# Antibody Fv variants against a Chloroflexota TROVE domain-containing protein

A surface that mixes charge with exposed hydrocarbon sets a binder two tasks: it must cover the nonpolar patches, and it must replace the water it strips from neighboring polar groups. The site on this TROVE domain-containing protein from a Chloroflexota bacterium is such a surface, built from helices and loops and rich in arginine and lysine. All structures and binding effects described here are inferred by computation, not observed.

Target sequence: MSAKPSVEDTQPMKATPDPLPIIESLWSEKHPGQSEINLRGLLPAAKARGDQTYLAELLTVISRSLTMQGKTKIARKSLSTVERLLTTDMPRVRVMYLIERGRVFANSNEPSKASILWRSAWKVARDLGEQELANQAAQLHATLKKERPDIRDTHNPRDTGGLKSSAVAG

Starting Fv: VH: EVQLVESGGGLVQPGGSLRLSCAASGFSFSLYFIHWVRQAPGKGLEWVGALGGSSYAFYNSNLKSRFTISRDTSKNTVYLQMNSLRAEDTAVYYCARGGEGDDLLIPAYWGQGTLVTVSS VL: DIQMTQSPSSLSASVGDRVTITCRASESINKDLSWYQQKPGKAPKLLIYNANTLQSGVPSRFSGSGSGTDFTLTISSLQPEDFATYYCKQGSELPFTFGQGTKVEIK

A model of the two together, with the target as the first chain:
């Protein structure tokens, strides 16, 4: 398991199950169908652990894999489960959720809604110090604006510049 | 149950300022879009703006940047700061929460409103 | 801004009548159309979103149809509690905009 941390080396006091994989290590943009299969394979283990944050993150990336395959109806169902799991204690997963809800809107010919969600996701990610998620949201928004420069998706008088992913403090 | 309660309305002179509050209960506003919508007496509805769970707000450009939407997460409260008020800003101001899925950006659950009167 | 035009501006109807209200957008909004009911002194109440999806708790006598620019709200059998003003709203582009309203009166 190339992404598996050496949890047993750091917690030798009693037998523990294998650590759950890093979810993004199972994601491949080039192979969304195979990614879906691999990610769904983790659902029983994730549910058994009772880690609601991990489960919500997993379902979010499953939704991404479904959306990238054009299976937006099924992607919406996965996101509906995420919505029921989200709490204020899961701010990173909420950013991921907004990104994927926006992706569903974009793939459903609702680009103004996608732009609204990706701009919101970018700001939340920046406020959290989540540099990679802020970069993802900014890139998605920039790509959308390049493809659809006619979108009327903002009028914020205080928003005078483009989305900046590198402004996240370390 | 979802509840939103607006407050802070009242009589204010032209050119003045007023801050409205929208206190949420039964849900955390940080998970939802919160809208401000106003209605002048005897008139229709006008969308003022929305806040999407962060400090990033979206505004109706026809209100010429005189309004600012903000929040206080610790109080589960969204604010509408109104500056340089004019008689045409006289209205009942509603806050409304969006839905969770396909209706995420749709004002679905409304407070009862607070009246702002701008008059000499 | 996308202009939303409702017809008629007002109508009179009897309990049991079928009532139809139309809403026209100045440019395509796909299915991003909501219908609201508002009674005097009360906040608007969401009835329908995405043109034809009934909000939870709304009676089935309410229905919506249309896409693109032309939309219809139908009340299949008007009830006494349905006398109100009805508004459509587009959610396709900012700023979100409402129709001017249709007042439904008894008799």
């Amino acid at each position: 398991m190339s992404a598996k941390p050496s949890v047993e080396d750091t917690q030798p006091m009693k037998a523990t199950p294998d650590p759950l994989p890093i979810i993004e290590s199972l994601w491949s943009e080039k192979h969304p169908g195979q990614s879906e299969i691999n990610l769904r394979g983790l659902l029983p283990a994730a549910k058994a652990r009772g880690d609601q944050t991990y489960l919500a993150e997993l379902l979010t990336v499953i939704s991404r894999s479904l959306t990238m395959q054009g299976k937006t109806k099924i992607a919406r169902k996965s996101l509906s489960t995420v919505e029921r799991l989200l709490t204020t204690d899961m701010p990173r997963v909420r950013v991921m959720y907004l990104i994927e809800r926006g992706r569903v809107f974009a793939n459903s010919n609702e680009p103004s809604k996608a732009s609204i969600l990706w701009r919101s996701a970018w700001k939340v990610a920046r406020d959290l110090g989540e540099q990679e998620l802020a970069n993802q949201a900014a890139q998605l928004h920039a790509t959308l604006k390049k493809e659809r420069p006619d979108i009327r998706d903002t009028h914020n008088p205080r928003d005078t510049g483009g989305l900046k992913s590198s402004a996240v403090a370390g | 149950e979802v509840q939103l309660v607006e407050s802070g309305g009242g009589l204010v002179q032209p050119g003045g300022s007023l801050r409205l509050s929208c206190a949420a209960s039964g849900f955390s506003f940080s998970l939802y879009f919160i809208h401000w919508v106003r209605q002048a007496p005897g008139k229709g509805l006008e969308w003022v703006g929305a806040l999407g769970g962060s400090s990033y707000a979206f505004y109706n450009s026809n209100l010429k940047s005189r309004f600012t939407i903000s929040r206080d997460t610790s109080k589960n409260t969204v604010y509408l700061q109104m500056n340089s008020l004019r008689a045409e800003d006289t209205a009942v101001y509603y806050c409304a929460r969006g839905g969770e899925g396909d209706d995420l950006l749709i004002p679905a659950y409304w407070g009862q409103g607070t009246l702002v009167t701008v008059s000499s | 801004d996308i202009q939303m035009t409702q017809s008629p501006s007002s109508l009179s109807a009897s309990v049991g009548d079928r009532v139809t209200i139309t809403c026209r957008a100045s440019e395509s909004i796909n299915k991003d159309l909501s219908w609201y009911q508002q009674k005097p002194g009360k906040a608007p109440k969401l009835l329908i979103y995405n043109a034809n999806t009934l909000q939870s708790g709304v009676p089935s006598r309410f229905s919506g149809s249309g896409s693109g620019t032309d939309f219809t709200l139908t009340i299949s059998s008007l009830q006494p509690e349905d006398f109100a003003t009805y508004y459509c709203k587009q959610g396709s582009e900012l700023p979100f905009t409402f129709g001017q309203g249709t007042k439904v009166e008894i008799k």

Numbering is sequential along each chain and follows no antibody scheme. Binder residues are marked heavy or light, and all others belong to the target. Each variant is made from, and compared with, the incumbent, the best design up to that point.

## 1. Light E93->D

In the light E93->D variant, predicted recognition of the target is poorer than in the starting design. The glutamate in CDR-L3 forms a salt bridge with R152, whereas the aspartate hydrogen-bonds to S112. The charge is unchanged, so the shorter reach probably costs the bridge. Heavy F33 also loses its packing on I116, and heavy Y56 its contact with D159. The starting design remains the incumbent.

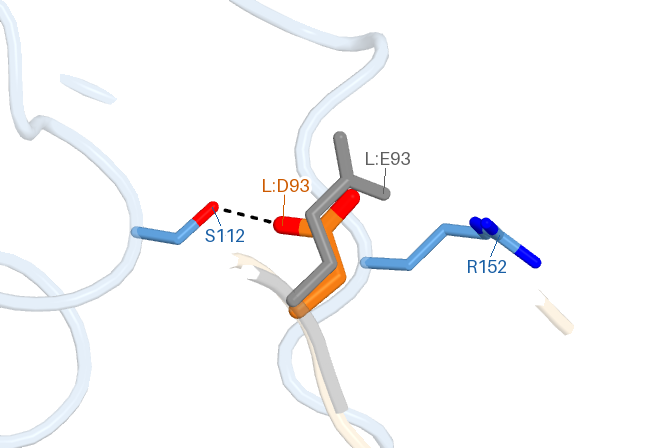
Light E93->D beside target S112 and R152, with the old side chain gray, the new one orange and target residues blue. These views use one predicted model apiece and draw its polar contacts as dashes; some don't hold up in repeat predictions, and the text doesn't count them.

## 2. Heavy L31->F and G101->I

When introduced together, heavy L31->F and G101->I are predicted to impair binding severely. The CDR-H1 leucine only grazes L86, T87 and R94, and the CDR-H3 glycine only grazes E83 and R101. The variant has no reliable modelled pose. Added bulk or lost glycine flexibility may be responsible, but the two substitutions cannot be separated, and neither is kept.

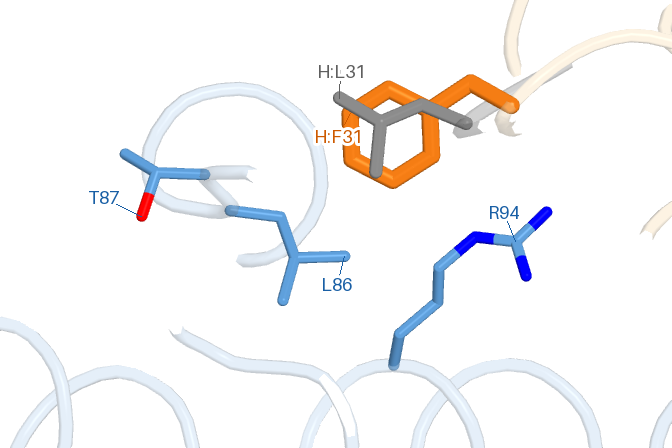
Heavy L31->F near target L86, T87 and R94.

## 3. Heavy S30->D and F33->Y, light E93->Y

Relative to the incumbent, heavy S30->D and F33->Y with light E93->Y make the Fv a far poorer predicted binder. In the incumbent, the heavy S30 backbone hydrogen-bonds to R94, heavy F33 rests on I116 and L117, and light E93 pairs with R152. The variant cannot be placed with confidence and is dropped. It removes a charge pair and brings a hydroxyl to a nonpolar patch, either of which could be costly.

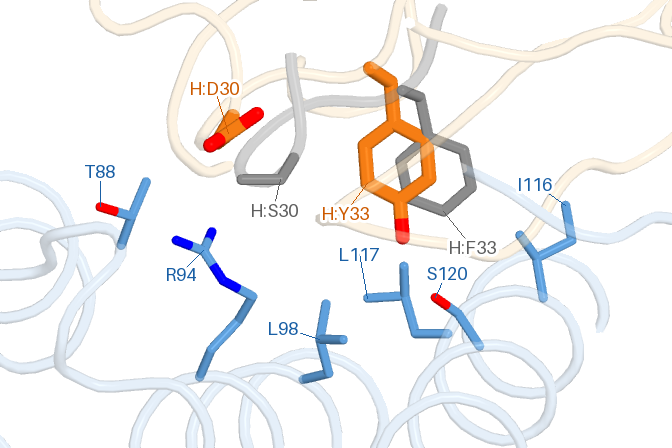
Heavy F33->Y and S30->D with target T88, R94, L98, I116, L117 and S120.

## 4. Heavy S28->T and L31->D

Applied to this binder, heavy S28->T and L31->D are predicted to be strongly detrimental. Both CDR-H1 residues make only marginal contact, the serine with T88 and the leucine with L86, T87 and R94. No dependable pose emerges for the variant, and such faint original contacts do not explain so large a loss. The incumbent stands.

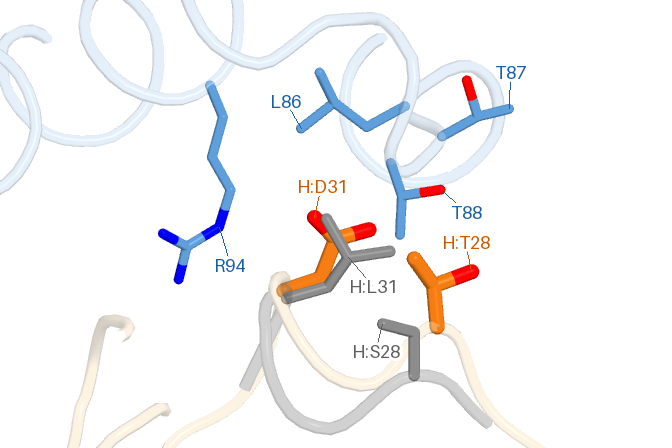
Heavy L31->D and S28->T, laid onto the earlier design's pose, near target L86, T87, T88 and R94.

## 5. Heavy D102->S

In the heavy D102->S variant, computed recognition of the target is far poorer than in the incumbent. The CDR-H3 aspartate forms salt bridges with R76 and R101. Serine is polar but shorter and uncharged, and it leaves the binding mode uncertain. Because this substitution is made alone, it suggests that the carboxylate anchors the loop against the arginines. The aspartate is retained.

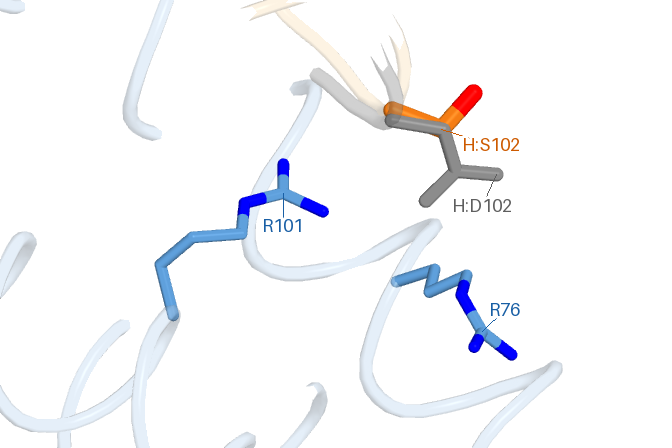
Heavy D102->S, laid onto the earlier design's pose, with target R76 and R101.

## 6. Heavy S28->R, S30->G and F33->Y

When combined in CDR-H1, heavy S28->R, S30->G and F33->Y greatly weaken predicted binding. The original residues respectively brush T88, hydrogen-bond to R94 through the backbone, and cover I116 and L117. The variant yields no trustworthy pose and is discarded. Tyrosine at heavy 33 recurs from variant 3, which casts suspicion on its hydroxyl, although it is never tested alone.

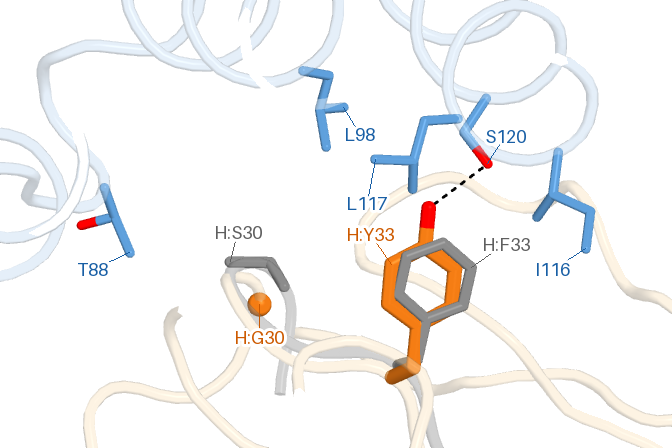
Heavy F33->Y and S30->G with target T88, L98, I116, L117 and S120.

## 7. Heavy L31->G and S54->N, light S92->T

Compared with the incumbent, heavy L31->G and S54->N with light S92->T give a much poorer binder in the prediction. Heavy S54 in CDR-H2 lies against V124, while heavy L31 and light S92 have only glancing contacts, the latter with S112. A larger amide may fit badly beside the valine, but without a credible pose the cause stays open. None of the substitutions is carried forward.

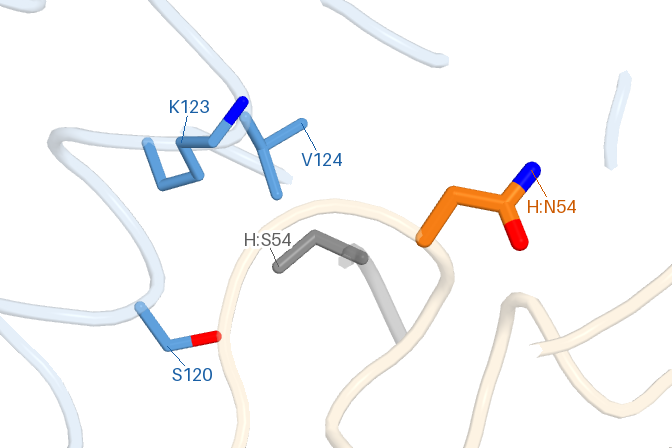
Heavy S54->N, laid onto the earlier design's pose, near target S120, K123 and V124.

## 8. Heavy A57->T and light D32->E

Applied together, heavy A57->T and light D32->E are expected to be highly detrimental to binding. The alanine is only just in contact with N156. The CDR-L1 aspartate forms a salt bridge with K113 while lying close to the like-charged E110, so a longer acid might upset that balance. The variant's pose is too uncertain to test this idea, and the incumbent is unchanged.

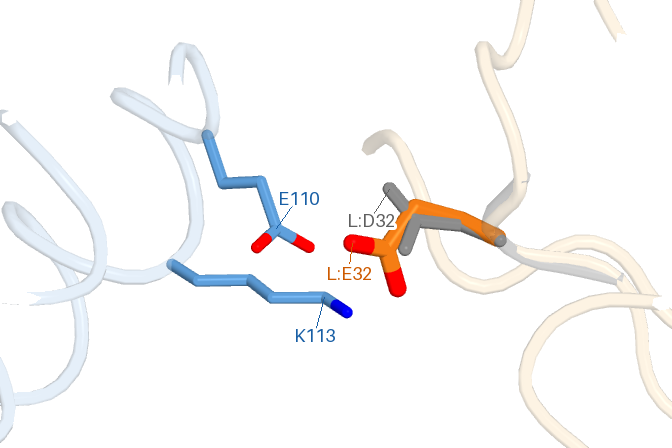
Light D32->E, laid onto the earlier design's pose, with target E110 and K113.

## 9. Heavy G52->N

In the heavy G52->N variant, predicted recognition of the target is improved over the incumbent. The CDR-H2 glycine can hydrogen-bond to S120 only through its backbone. Asparagine both hydrogen-bonds to S120 and packs against it, apparently filling space with a group suited to a hydroxyl partner.

Heavy Y56 now also contacts S120, and backbone hydrogen bonds form from heavy G101 to E83 and from heavy F67 to R158. Heavy F33 loses I116, and heavy E100 loses its backbone bond to Y97. This variant becomes the incumbent.

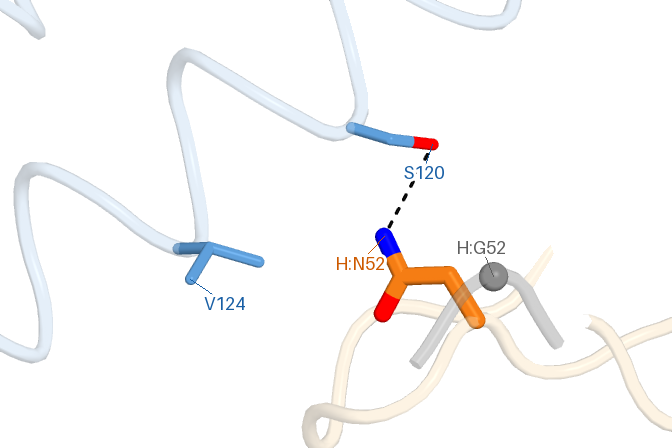
Heavy G52->N with target S120 and V124.

## 10. Heavy G53->A

When introduced into the new incumbent, heavy G53->A sharply impairs predicted binding. The glycine has no persistent contact with the target, and the alanine variant has no well-defined pose, so contacts do not account for the result. The methyl group may disturb the CDR-H2 loop or sit unfavorably near the charged R94. The substitution is not kept.

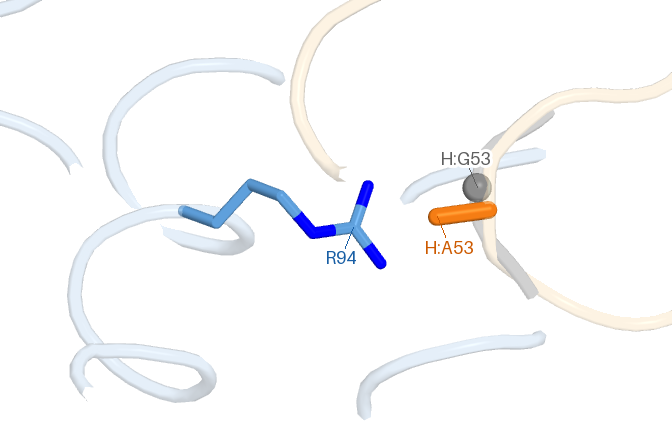
Heavy G53->A near target R94.

## 11. Heavy G53->S and light F96->I

Relative to the incumbent, heavy G53->S with light F96->I makes the Fv a better predicted binder. The serine hydrogen-bonds to R94, which neither glycine nor alanine can do with a side chain. In CDR-L3, the phenylalanine packs on I116, while the smaller isoleucine makes no lasting contact.

Heavy F33 moves from L117 to I116, and heavy E100 gains a salt bridge with R94. Against this, heavy D103 approaches the like-charged E83, and packing is lost between heavy L31 and T87 and between heavy N52 and S120. Both substitutions are carried forward, though this comparison cannot divide the credit.

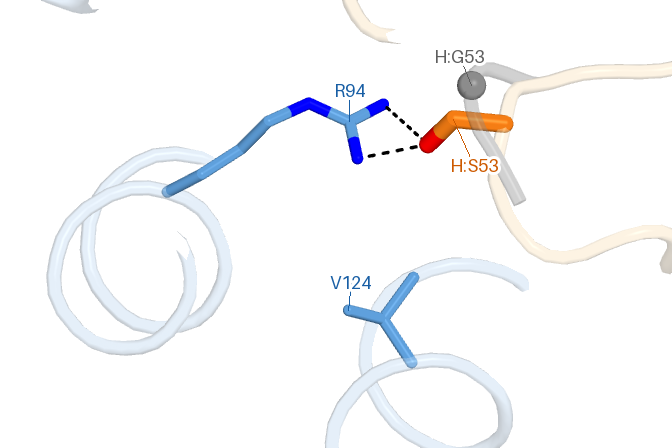
Heavy G53->S with target R94 and V124.

## 12. Heavy S53->G

Applied to this binder, the reversion heavy S53->G is predicted to be very detrimental. The serine's hydrogen bond to R94 disappears and the pose shifts. Heavy E100 loses its salt bridge with R94 and heavy L104 its packing on K113, and relief of the repulsion between heavy D103 and E83 does not compensate. With light I96 present, the serine therefore matters in its own right, probably by helping to organize the contacts around R94. It stays.

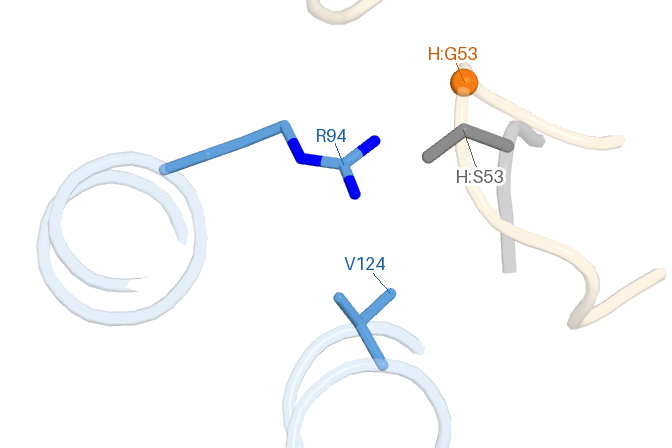
Heavy S53->G with target R94 and V124.

## 13. Light E93->S

In the light E93->S variant, modelled recognition is much poorer than in the incumbent. Here the glutamate only skims S112 and R152, and the serine only skims S112, so local contacts explain little. The pose shifts, and R94 loses its bonds to heavy S30 and E100, while R119 loses heavy F58. New packing of heavy D102 on F105 and heavy L105 on K113 does not offset this.

As aspartate also does worse here, a long acid reaching toward R152 may help orient the Fv. The glutamate is retained.

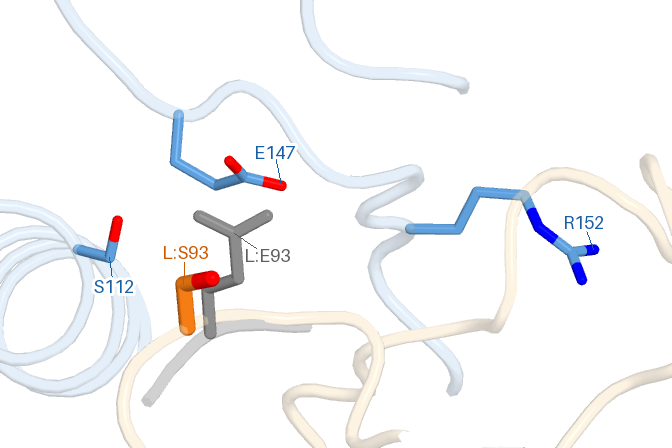
Light E93->S with target S112, E147 and R152.

## 14. Heavy F58->L and Y59->V, light L94->S

When introduced together, heavy F58->L and Y59->V and light L94->S are predicted to improve binding. In CDR-H2, leucine keeps the phenylalanine's contact with I116 but exchanges R119 for H155. The tyrosine packs on N156 and P157, whereas the valine makes a backbone-to-backbone hydrogen bond with T154. Light 94 in CDR-L3 gives up I116 to pack on and hydrogen-bond to T154.

The smaller side chains appear to let this polar target loop settle against both chains. Elsewhere, heavy L31 gains Y97, heavy Y56 gains S120, and heavy S54 trades packing on V124 for a hydrogen bond to R94. All three substitutions enter the incumbent as a set.

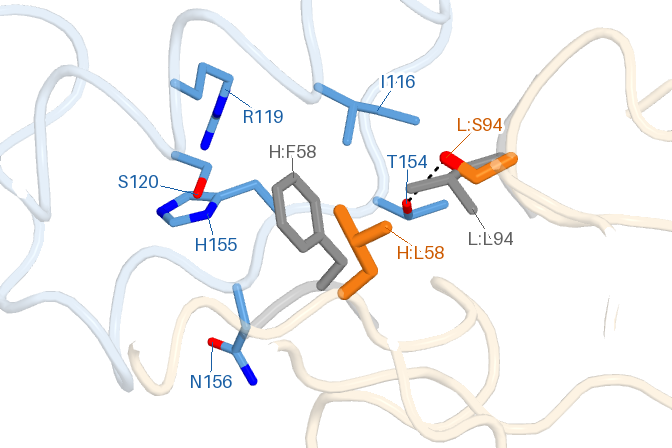
Heavy F58->L and light L94->S with target I116, R119, S120, T154, H155 and N156.

## 15. Heavy S55->V and D102->L

Against the incumbent, heavy S55->V with D102->L gives a far weaker predicted binder. The serine has only slight contact with K123, but the aspartate forms a salt bridge with R101, which leucine cannot replace. No convincing pose results. Loss of the carboxylate is the likelier cause, given variant 5, though the valine may contribute. Neither is adopted.

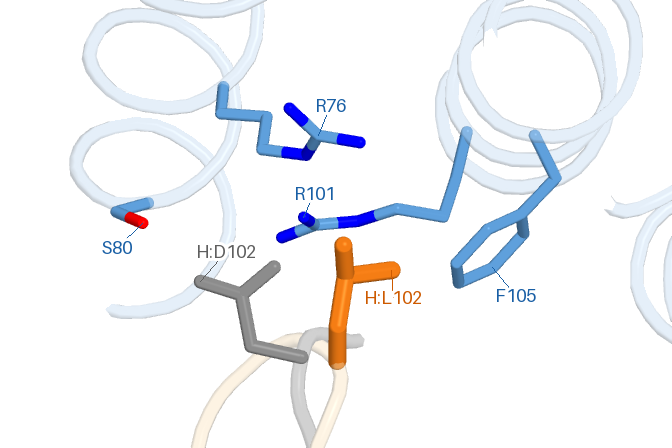
Heavy D102->L, laid onto the earlier design's pose, with target R76, S80, R101 and F105.

## 16. Heavy S53->G and L58->F, light I96->F

Applied to this binder, the reversions heavy S53->G, heavy L58->F and light I96->F are predicted to be severely detrimental. They remove the serine that bonds to R94, enlarge the leucine lying on I116 and H155, and restore a ring where isoleucine has no stable contact. The variant's placement is unresolved. Variant 12 suggests that losing the serine could be enough, so little can be concluded about the phenylalanines. The incumbent stands.

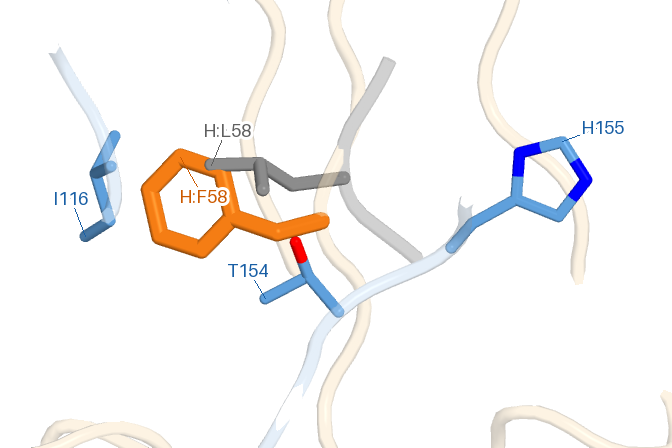
Heavy L58->F with target I116, T154 and H155.

## 17. Heavy L58->F and light S94->L

In the variant with heavy L58->F and light S94->L, predicted recognition is poorer than in the incumbent. The phenylalanine packs on I116 and R119 but leaves H155, and the leucine returns to I116 at the expense of the hydrogen bond to T154. The pose shifts, separating heavy S54 from K123, heavy E100 from L98 and light E93 from R152, although heavy D102 regains R76 and heavy L105 regains K113.

Since heavy V59 is still present, the smaller residues at heavy 58 and light 94 evidently contribute, singly or jointly. Both are kept.

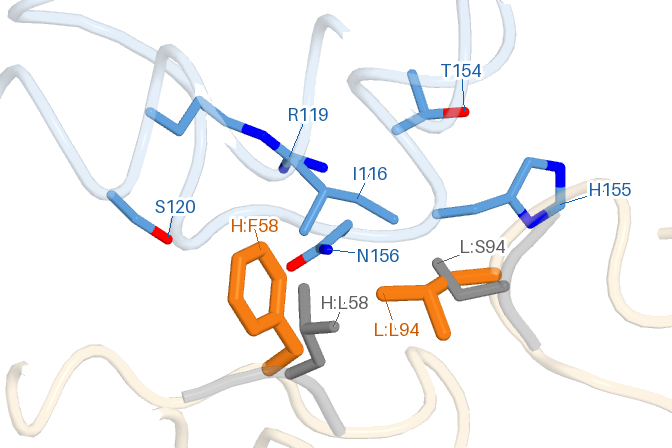
Heavy L58->F and light S94->L with target I116, R119, S120, T154, H155 and N156.

## The final design and what the target favors

The best design is variant 14, which carries heavy G52->N, G53->S, F58->L and Y59->V, and light L94->S and F96->I. Its interface is modelled with confidence, and its predicted binding is far better than that of the starting Fv.

Final Fv: VH: EVQLVESGGGLVQPGGSLRLSCAASGFSFSLYFIHWVRQAPGKGLEWVGALNSSSYALVNSNLKSRFTISRDTSKNTVYLQMNSLRAEDTAVYYCARGGEGDDLLIPAYWGQGTLVTVSS VL: DIQMTQSPSSLSASVGDRVTITCRASESINKDLSWYQQKPGKAPKLLIYNANTLQSGVPSRFSGSGSGTDFTLTISSLQPEDFATYYCKQGSESPITFGQGTKVEIK

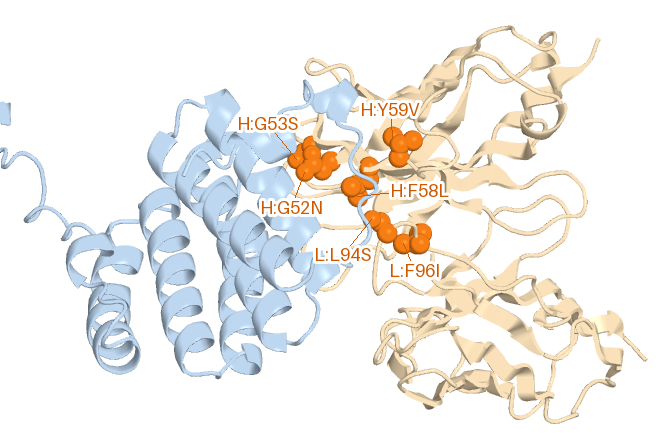
The whole final complex, with the target pale blue, the binder pale orange and side chains that differ from the start as orange spheres.

The predictions favor acids facing the target's basic residues: heavy D102 at R101, heavy E100 at R94, light D32 at K113, and light E27 and E93 at R152. Single substitutions support aspartate at heavy 102 and full-length glutamate at light 93. In CDR-H2 they favor compact hydrogen-bonding side chains, with asparagine at heavy 52 for S120 and serine at heavy 53 for R94, which heavy S54 and the heavy S30 backbone also engage.

Nonpolar cover for I116 and L117 comes from heavy F33, L58, L104 and L105, while heavy Y56 spans R119, S120, K123 and H155. The loop around T154 appears best served by the smaller set of heavy L58, heavy V59 and light S94.

The predictions argue against neutralizing heavy 102, shortening or neutralizing light 93, replacing serine at heavy 53 with a residue that lacks its hydroxyl, and restoring bulk at heavy 58 and light 94 together. CDR-H1 also warrants caution, as every variant that alters it fares much worse, although always with several substitutions at once.